# Interface edits in a minibinder against RNA polymerase subunit omega

The target is the DNA-directed RNA polymerase subunit omega from the Terrabacteria group.

Target sequence: MIDPSIDYLAEKVGSKYGLVIMAAKRARQLVDHAPALVESKSNKPVSIAMEEIAQGLVTAEPKSNTKK

Starting binder sequence: SQEAAEDLLDESMEFIEDNADEMGRVFSPEIKADVGQIGVNLLVLVNSPDPHDLEDIAKTRTLIKQLRKKVKSKVGHELVGHMMKLINQIEADQ

Predicted structure:
């Protein structure tokens, strides 16, 4: 569940594009054996990733982002 | 079905992760903004417990079609294909 507002999350991350990229990267980590940090209504990695981002449990792992 | 839409979302996000470097390199700021807006819309439509009316779906489809006219790269066209499949599945599930 994407809650709170997606616009709020996008601003927190820095852009809507950045949020989408962060969610994709976290979803891949979940596929790669990272434990989920939240209970989700879905077993799908993207849904879980978005819930984690919404709860502030995930940052775009700083060293894995190419912003720098 | 909802599961089918979620599967297509997962496939789209896997494509994005696999191609994020190239997308960052080849997408203009305008394309990135469009991709971001469409991506956020699709995430909400798949995962929200709120009712999705057909207007929100139609708006997002229009944004995808507009993006399709703007992208020039192979990666951009492939991304639009993922977005289109997903929005079609979401509408079918409503």
């Amino acid at each position: 569940m994407i809650d709170p507002s997606i616009d709020y999350l996008a601003e927190k991350v820095g852009s809507k594009y950045g949020l989408v990229i962060m969610a994709a990267k976290r979803a891949r980590q979940l596929v790669d054996h990272a434990p989920a940090l939240v209970e989700s209504k879905s077993n799908k990695p993207v849904s879980i990733a978005m819930e984690e981002i919404a709860q502030g449990l995930v940052t775009a792992e700083p060293k894995s982002n190419t912003k720098k | 079905s909802q599961e089918a839409a979620e599967d297509l979302l997962d496939e789209s996000m896997e494509f994005i992760e696999d191609n994020a470097d190239e997308m960052g390199r080849v997408f203009s700021p305008e394309i990135k903004a469009d991709v971001g807006q469409i991506g956020v819309n699709l995430l909400v439509l798949v995962n929200s417990p709120d009712p999705h009316d057909l207007e929100d779906i139609a708006k997002t489809r229009t944004l995808i079609k507009q993006l399709r006219k703007k992208v020039k790269s192979k990666v951009g066209h492939e991304l639009v294909g993922h977005m289109m499949k997903l929005i079609n599945q979401i509408e079918a599930d409503q």

All structures and effects described here come from computation, and none was measured experimentally.

## Glu17 to Trp

The first candidate edits Glu17, in the binder's first helix, which lies against target Ala24, Lys25 and Arg28 and forms a salt bridge with the arginine. Predicted binding is about equal to that of the parent, meaning the best design so far and here the starting one, so the edit is not kept. Tryptophan touches the same residues, and its larger surface may offset the lost charge pair.

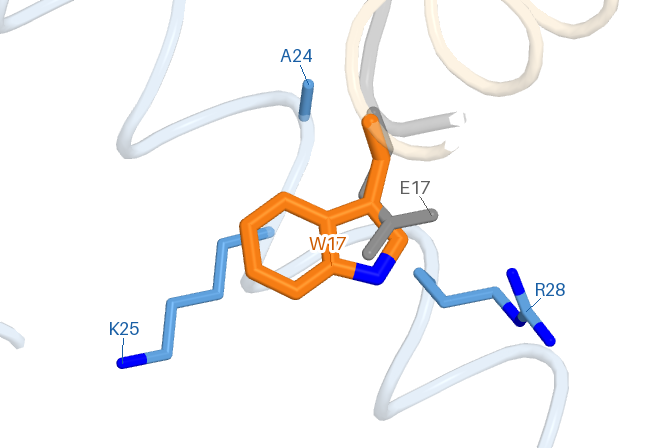
Glu17 to Trp, with the old side chain in gray, the new one in orange, and target Ala24, Lys25 and Arg28 in blue. Throughout, dashed lines are the polar contacts of just the one model drawn; the text goes by what most predictions agree on, which may be fewer bonds.

## Gln37 to Glu and Pro49 to Tyr

Binder Gln37, in the second helix, rests against and hydrogen-bonds to target Lys16, while Pro49, in a binder loop, touches target Met1. Together the edits leave predicted binding essentially unchanged, and the parent stays. Glu37 only grazes Lys16, and Tyr49 finds no lasting contact. An acid placed near a lysine does not necessarily make a salt bridge.

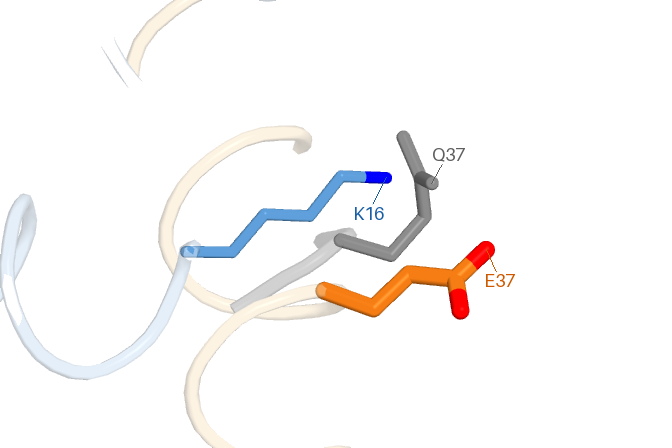
Gln37 to Glu, shown with target Lys16.

## Phe27 to Val

Phe27 sits in the loop between the binder's first two helices and leans on target Tyr17. Valine is predicted to make little difference to binding and is not adopted. The shorter side chain has no stable contact with the target, which suggests that the original ring contributes little.

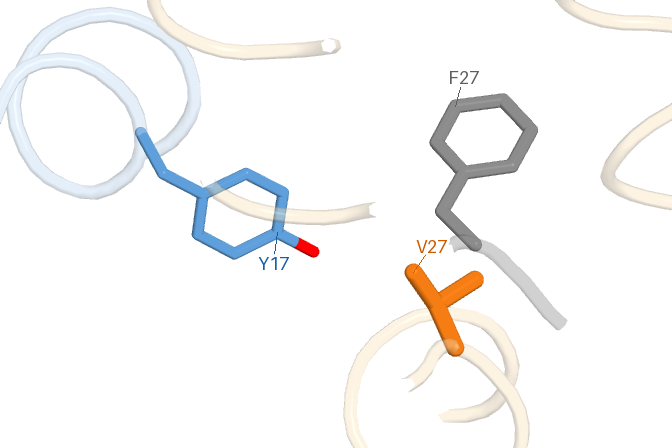
Phe27 to Val, shown with target Tyr17.

## Ser48 to Leu

The binder's loop residue Ser48 just brushes target Met1. With leucine, predicted binding stays level and the parent is retained. Leu48 does not settle against the target, so its added hydrophobic surface probably goes unused.

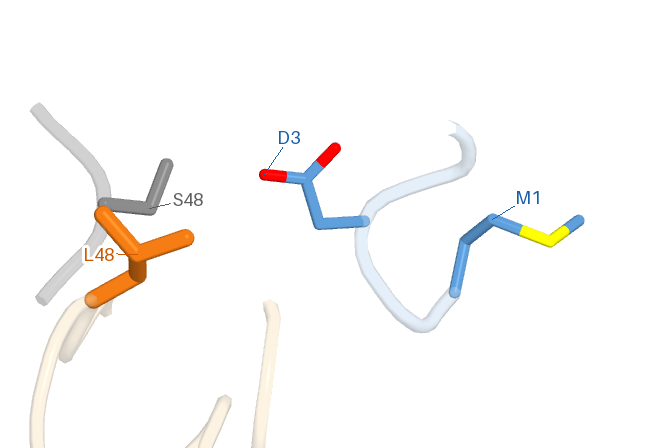
Ser48 to Leu, shown with target Met1 and Asp3.

## Glu17 to Ala and Ser48 to Glu

This candidate replaces both binder Glu17, the salt-bridge partner of target Arg28, and binder Ser48, at the fringe of target Met1. The pair is predicted to improve binding, and the candidate becomes the parent. Ala17 touches target Ala24 and Arg28, binder Asp18 now forms a salt bridge with Arg28, and Glu48 skims target Ser5. A small residue at position 17 may let the helix sit more comfortably while its neighbor supplies the charge, but neither edit can be credited alone.

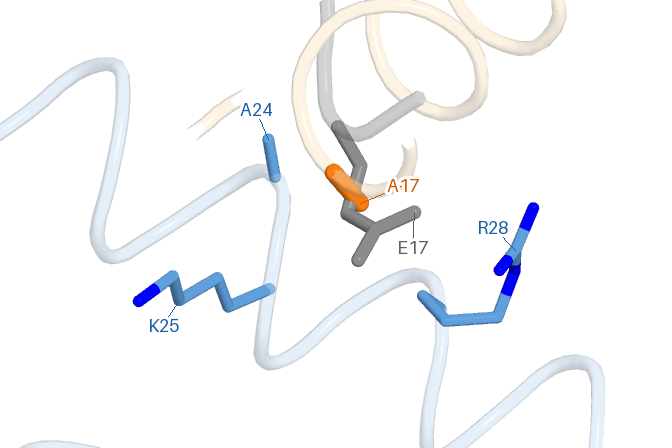
Glu17 to Ala, shown with target Ala24, Lys25 and Arg28.

## Glu14 to Tyr

In the new parent, Glu14 of the first helix lies along target Arg28 and pairs with its charge. Tyrosine has no clear effect on predicted binding and is set aside. It spreads across target Ala27, Arg28 and Val31, perhaps gaining about as much in packing as it gives up with the salt bridge.

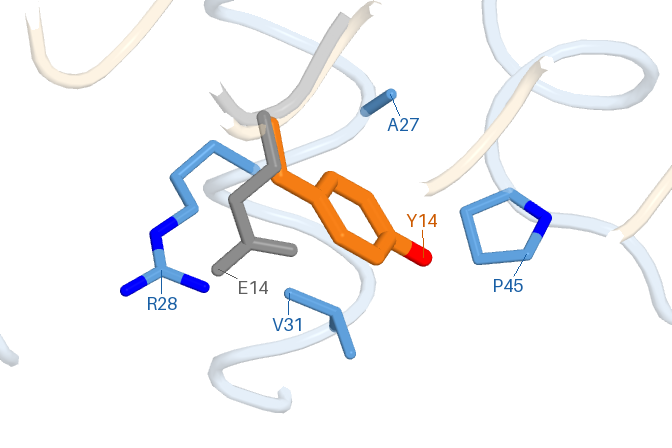
Glu14 to Tyr, shown with target Ala27, Arg28, Val31 and Pro45.

## Gly36 to Ile and Val40 to Trp

These positions lie a turn apart on the binder's second helix. Gly36 is in marginal contact with target Lys16, Tyr17 and Val20, and Val40 meets target Ile6 and Lys16. The edits are predicted to impair binding severely and are rejected. The binder can no longer be placed reliably on the target, so there are no new contacts to interpret. This face of the helix probably lacks room for so much bulk, although either edit could be responsible.

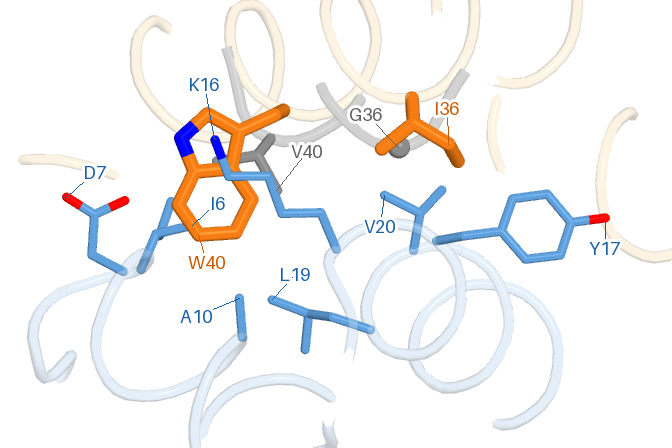
Gly36 to Ile and Val40 to Trp, shown with target residues including Ile6, Lys16, Tyr17 and Val20.

## Phe27 to Tyr

In the current parent, loop residue Phe27 only just reaches target Tyr17. Adding a hydroxyl is predicted to leave binding much as it is, and phenylalanine remains. The new ring makes equally faint contact, which, like the valine result, suggests a peripheral position.

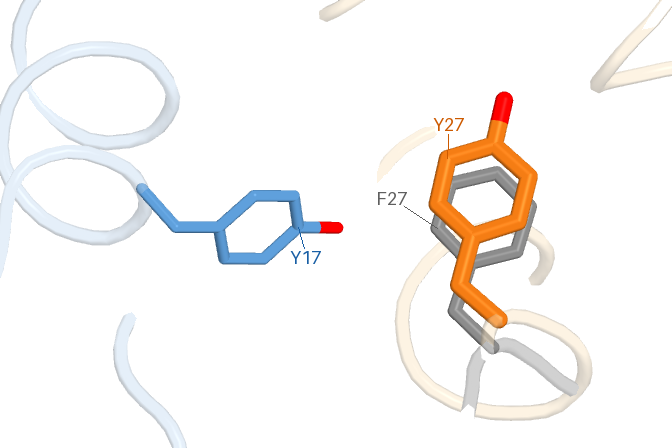
Phe27 to Tyr, shown with target Tyr17.

## Glu6 to Gln

Glu6, early in the binder's first helix, makes glancing contact with target Lys44. Predicted binding hardly moves, so the edit is dropped. Glutamine lies more fully against the lysine, but the closer fit may be balanced by weaker electrostatic attraction.

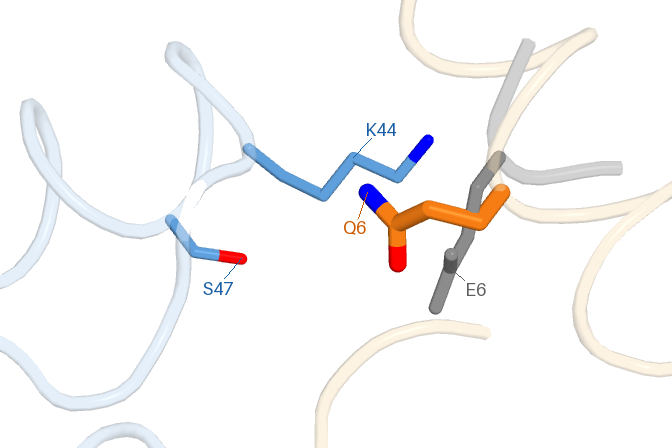
Glu6 to Gln, shown with target Lys44 and Ser47.

## Ala17 to Gln and Lys32 to Arg

Binder Ala17 sits against target Ala24 and Arg28, and binder Lys32, in the second helix, lies on target Tyr17. This combination is predicted to impair binding, and the parent stands. Gln17 touches target Lys25 and Arg28 but leaves Ala24, while Arg32 stays on Tyr17. Binder Ala20 also loses target Ile21. The longer residue at position 17 may ease the first helix away from the target, though a cost from the arginine cannot be excluded.

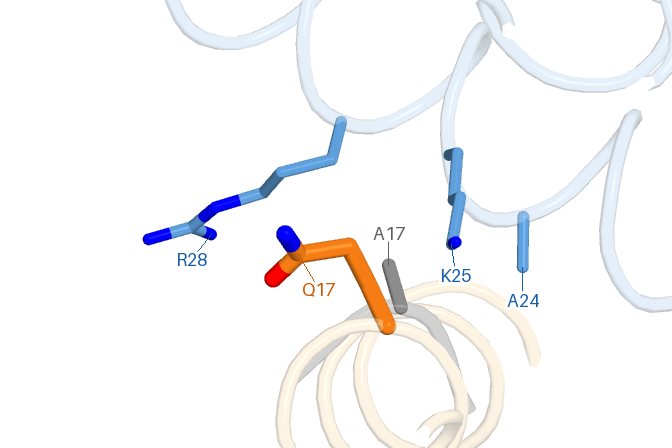
Ala17 to Gln, shown with target Ala24, Lys25 and Arg28.

## Lys32 to Trp

Here binder Lys32, which rests on target Tyr17, is edited alone. Tryptophan is predicted to impair binding greatly and is discarded. It still touches Tyr17, so the contacts do not explain the loss. The site may suit a slender, flexible, charged side chain better than a rigid ring system.

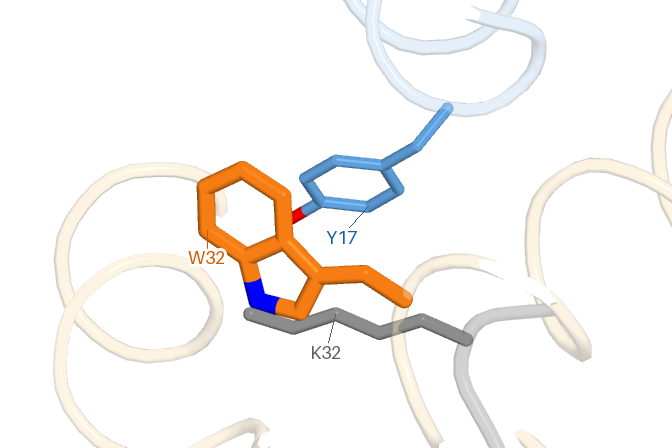
Lys32 to Trp, shown with target Tyr17.

## Glu14 to Leu

Binder Glu14, salt-bridged to target Arg28, now gives way to an aliphatic residue. The edit is predicted to improve binding and is carried forward. Leu14 contacts target Arg28 and Val31. Elsewhere, binder Glu3 gains a salt bridge to target Lys44, binder Asp10 hydrogen-bonds to the backbone of target Val46, and binder Met13 reaches target Val20. Tyrosine also reaches Val31 without benefit, so the likely advantage is that the more compact leucine lets the whole helix seat better.

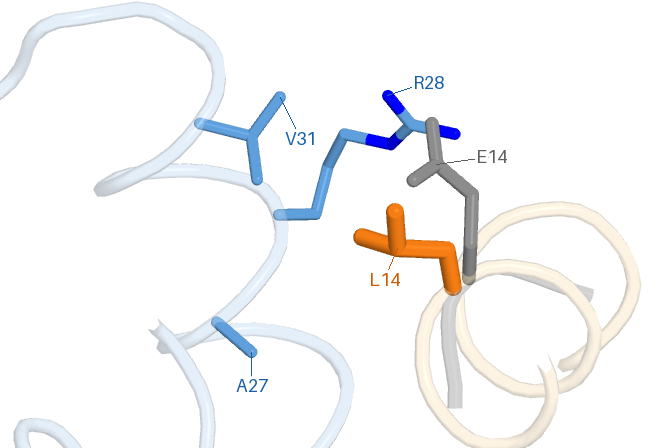
Glu14 to Leu, shown with target Ala27, Arg28 and Val31.

## Gly36 to Ala

This candidate adds a methyl group to binder Gly36, which lightly touches target Lys16, Tyr17 and Val20. No appreciable change in binding is predicted, and glycine is kept. Alanine makes firmer contact with Lys16 and Tyr17, so a small side chain appears to fit without adding much.

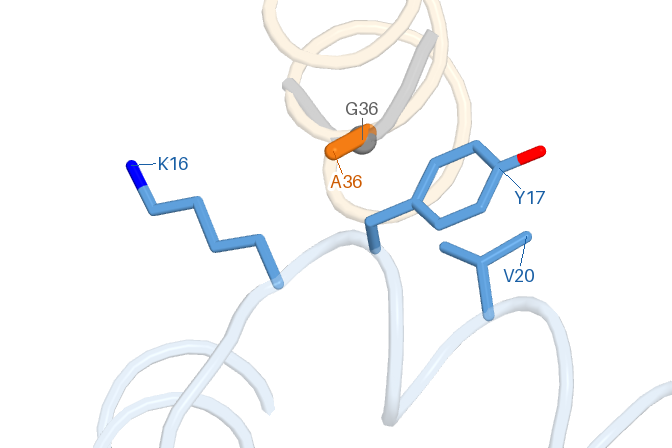
Gly36 to Ala, shown with target Lys16, Tyr17 and Val20.

## Asp7 to Trp and Ala17 to Trp

On the parent's first helix, Asp7 forms a salt bridge with target Lys44, and Ala17 contacts target Ala24, Lys25 and Arg28. The two tryptophans are predicted to impair binding sharply, and neither is retained. Trp17 adds contact with target Ile21, but Trp7 has no consistent partner. The links from binder Glu3 to target Lys44 and from binder Asp10 to the target Val46 backbone also vanish. Since Trp17 is tolerated in place of glutamate, disruption of this polar cluster is a plausible cause, although losing the small alanine may matter too.

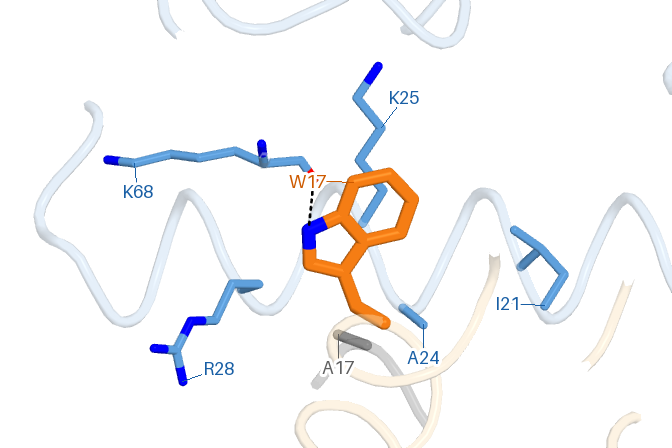
Ala17 to Trp, shown with target residues including Ile21, Ala24, Lys25 and Arg28.

## Asn47 to Met

Asn47, at the end of the binder's second helix, hydrogen-bonds to target Ser47. Methionine is predicted to improve binding, giving a new parent. It lies against target Ile2, Ser47 and Met50. Binder Asp10 gains packing with target Val46, while binder Val40 loses target Ile6. A flexible nonpolar chain probably suits this largely hydrophobic patch better than a short amide does.

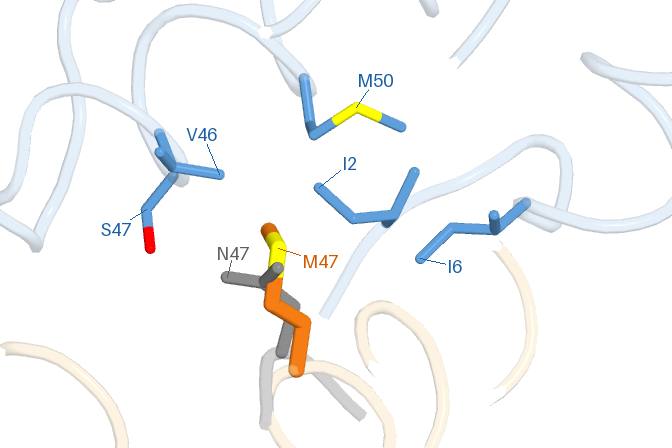
Asn47 to Met, shown with target Ile2, Ile6, Val46, Ser47 and Met50.

## Val44 to Lys

Binder Val44, a turn earlier on the same helix, touches target Ile6. The change to lysine is predicted to improve binding and joins the parent. The new side chain keeps the Ile6 contact and extends to target Asp7, forming a salt bridge. Its methylene groups seem to do the work of the valine while its tip adds a complementary charge.

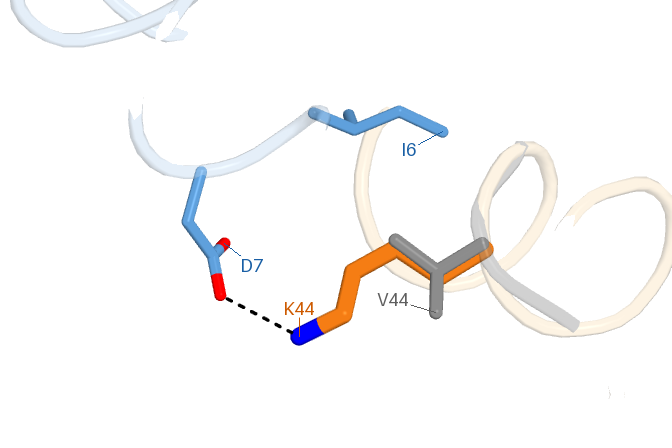
Val44 to Lys, shown with target Ile6 and Asp7.

## Met47 to Tyr

Binder Met47 occupies the patch formed by target Ile2, Ser47 and Met50. The tyrosine candidate is predicted to bind about as well as the parent, so methionine stays. Tyr47 touches target Ile2, Val46 and Ser47 and hydrogen-bonds to the Ser47 backbone. It gives up Met50, however, and binder Asp10 no longer nestles against target Val46, so gains and losses may cancel.

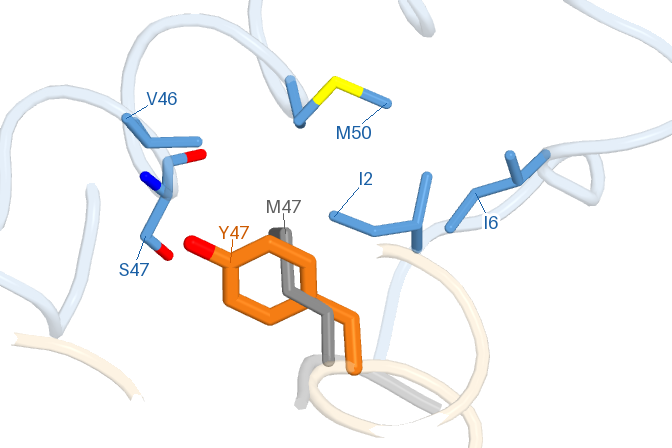
Met47 to Tyr, shown with target Ile2, Ile6, Val46, Ser47 and Met50.

## The final design and what the target favors

The best design of the series carries Glu14 to Leu, Glu17 to Ala, Val44 to Lys, Asn47 to Met and Ser48 to Glu. It is predicted to bind far better than the starting design, and its interface is modelled with confidence.

Final binder sequence: SQEAAEDLLDESMLFIADNADEMGRVFSPEIKADVGQIGVNLLKLVMEPDPHDLEDIAKTRTLIKQLRKKVKSKVGHELVGHMMKLINQIEADQ

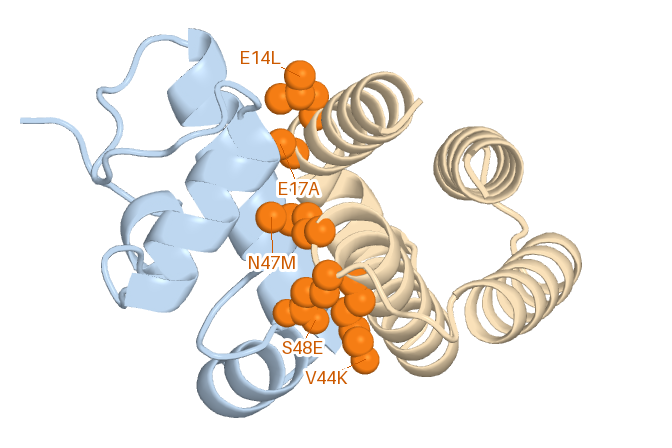
The final complex, with the target in pale blue, the binder in pale orange, and side chains that differ from the start as orange spheres.

On the binder's first helix, the predictions favor a nonpolar face bordered by acids. Binder Leu9, Met13, Ile16 and Ala20 cover target Val20, Ile21, Ala23, Ala24 and Val46, though these binder positions are not varied. Position 14 favors a compact hydrophobic residue against target Arg28 and Val31. Position 17 appears to suit a small one, but that evidence comes from paired edits. Around this face, binder Glu3 and Asp7 pair with target Lys44, binder Asp10 bonds to the target Val46 backbone, and binder Asp18 pairs with target Arg28.

On the second helix, the predictions favor long, flexible side chains: lysine at position 32 against target Tyr17, lysine at 44 spanning target Ile6 and Asp7, and methionine at 47 against target Ile2 and Met50. Tyrosine serves about equally at 47. In the adjoining loop, binder Glu48 ends up hydrogen-bonded to the target Ile6 backbone, although its own contribution is never isolated.

The substitutions tried at binder positions 6, 27, 37 and 49 offer little. The predictions argue against tryptophan at 32, combined bulk at 36 and 40, and enlarging Ala17 together with either arginine at 32 or tryptophan in place of the acid at 7.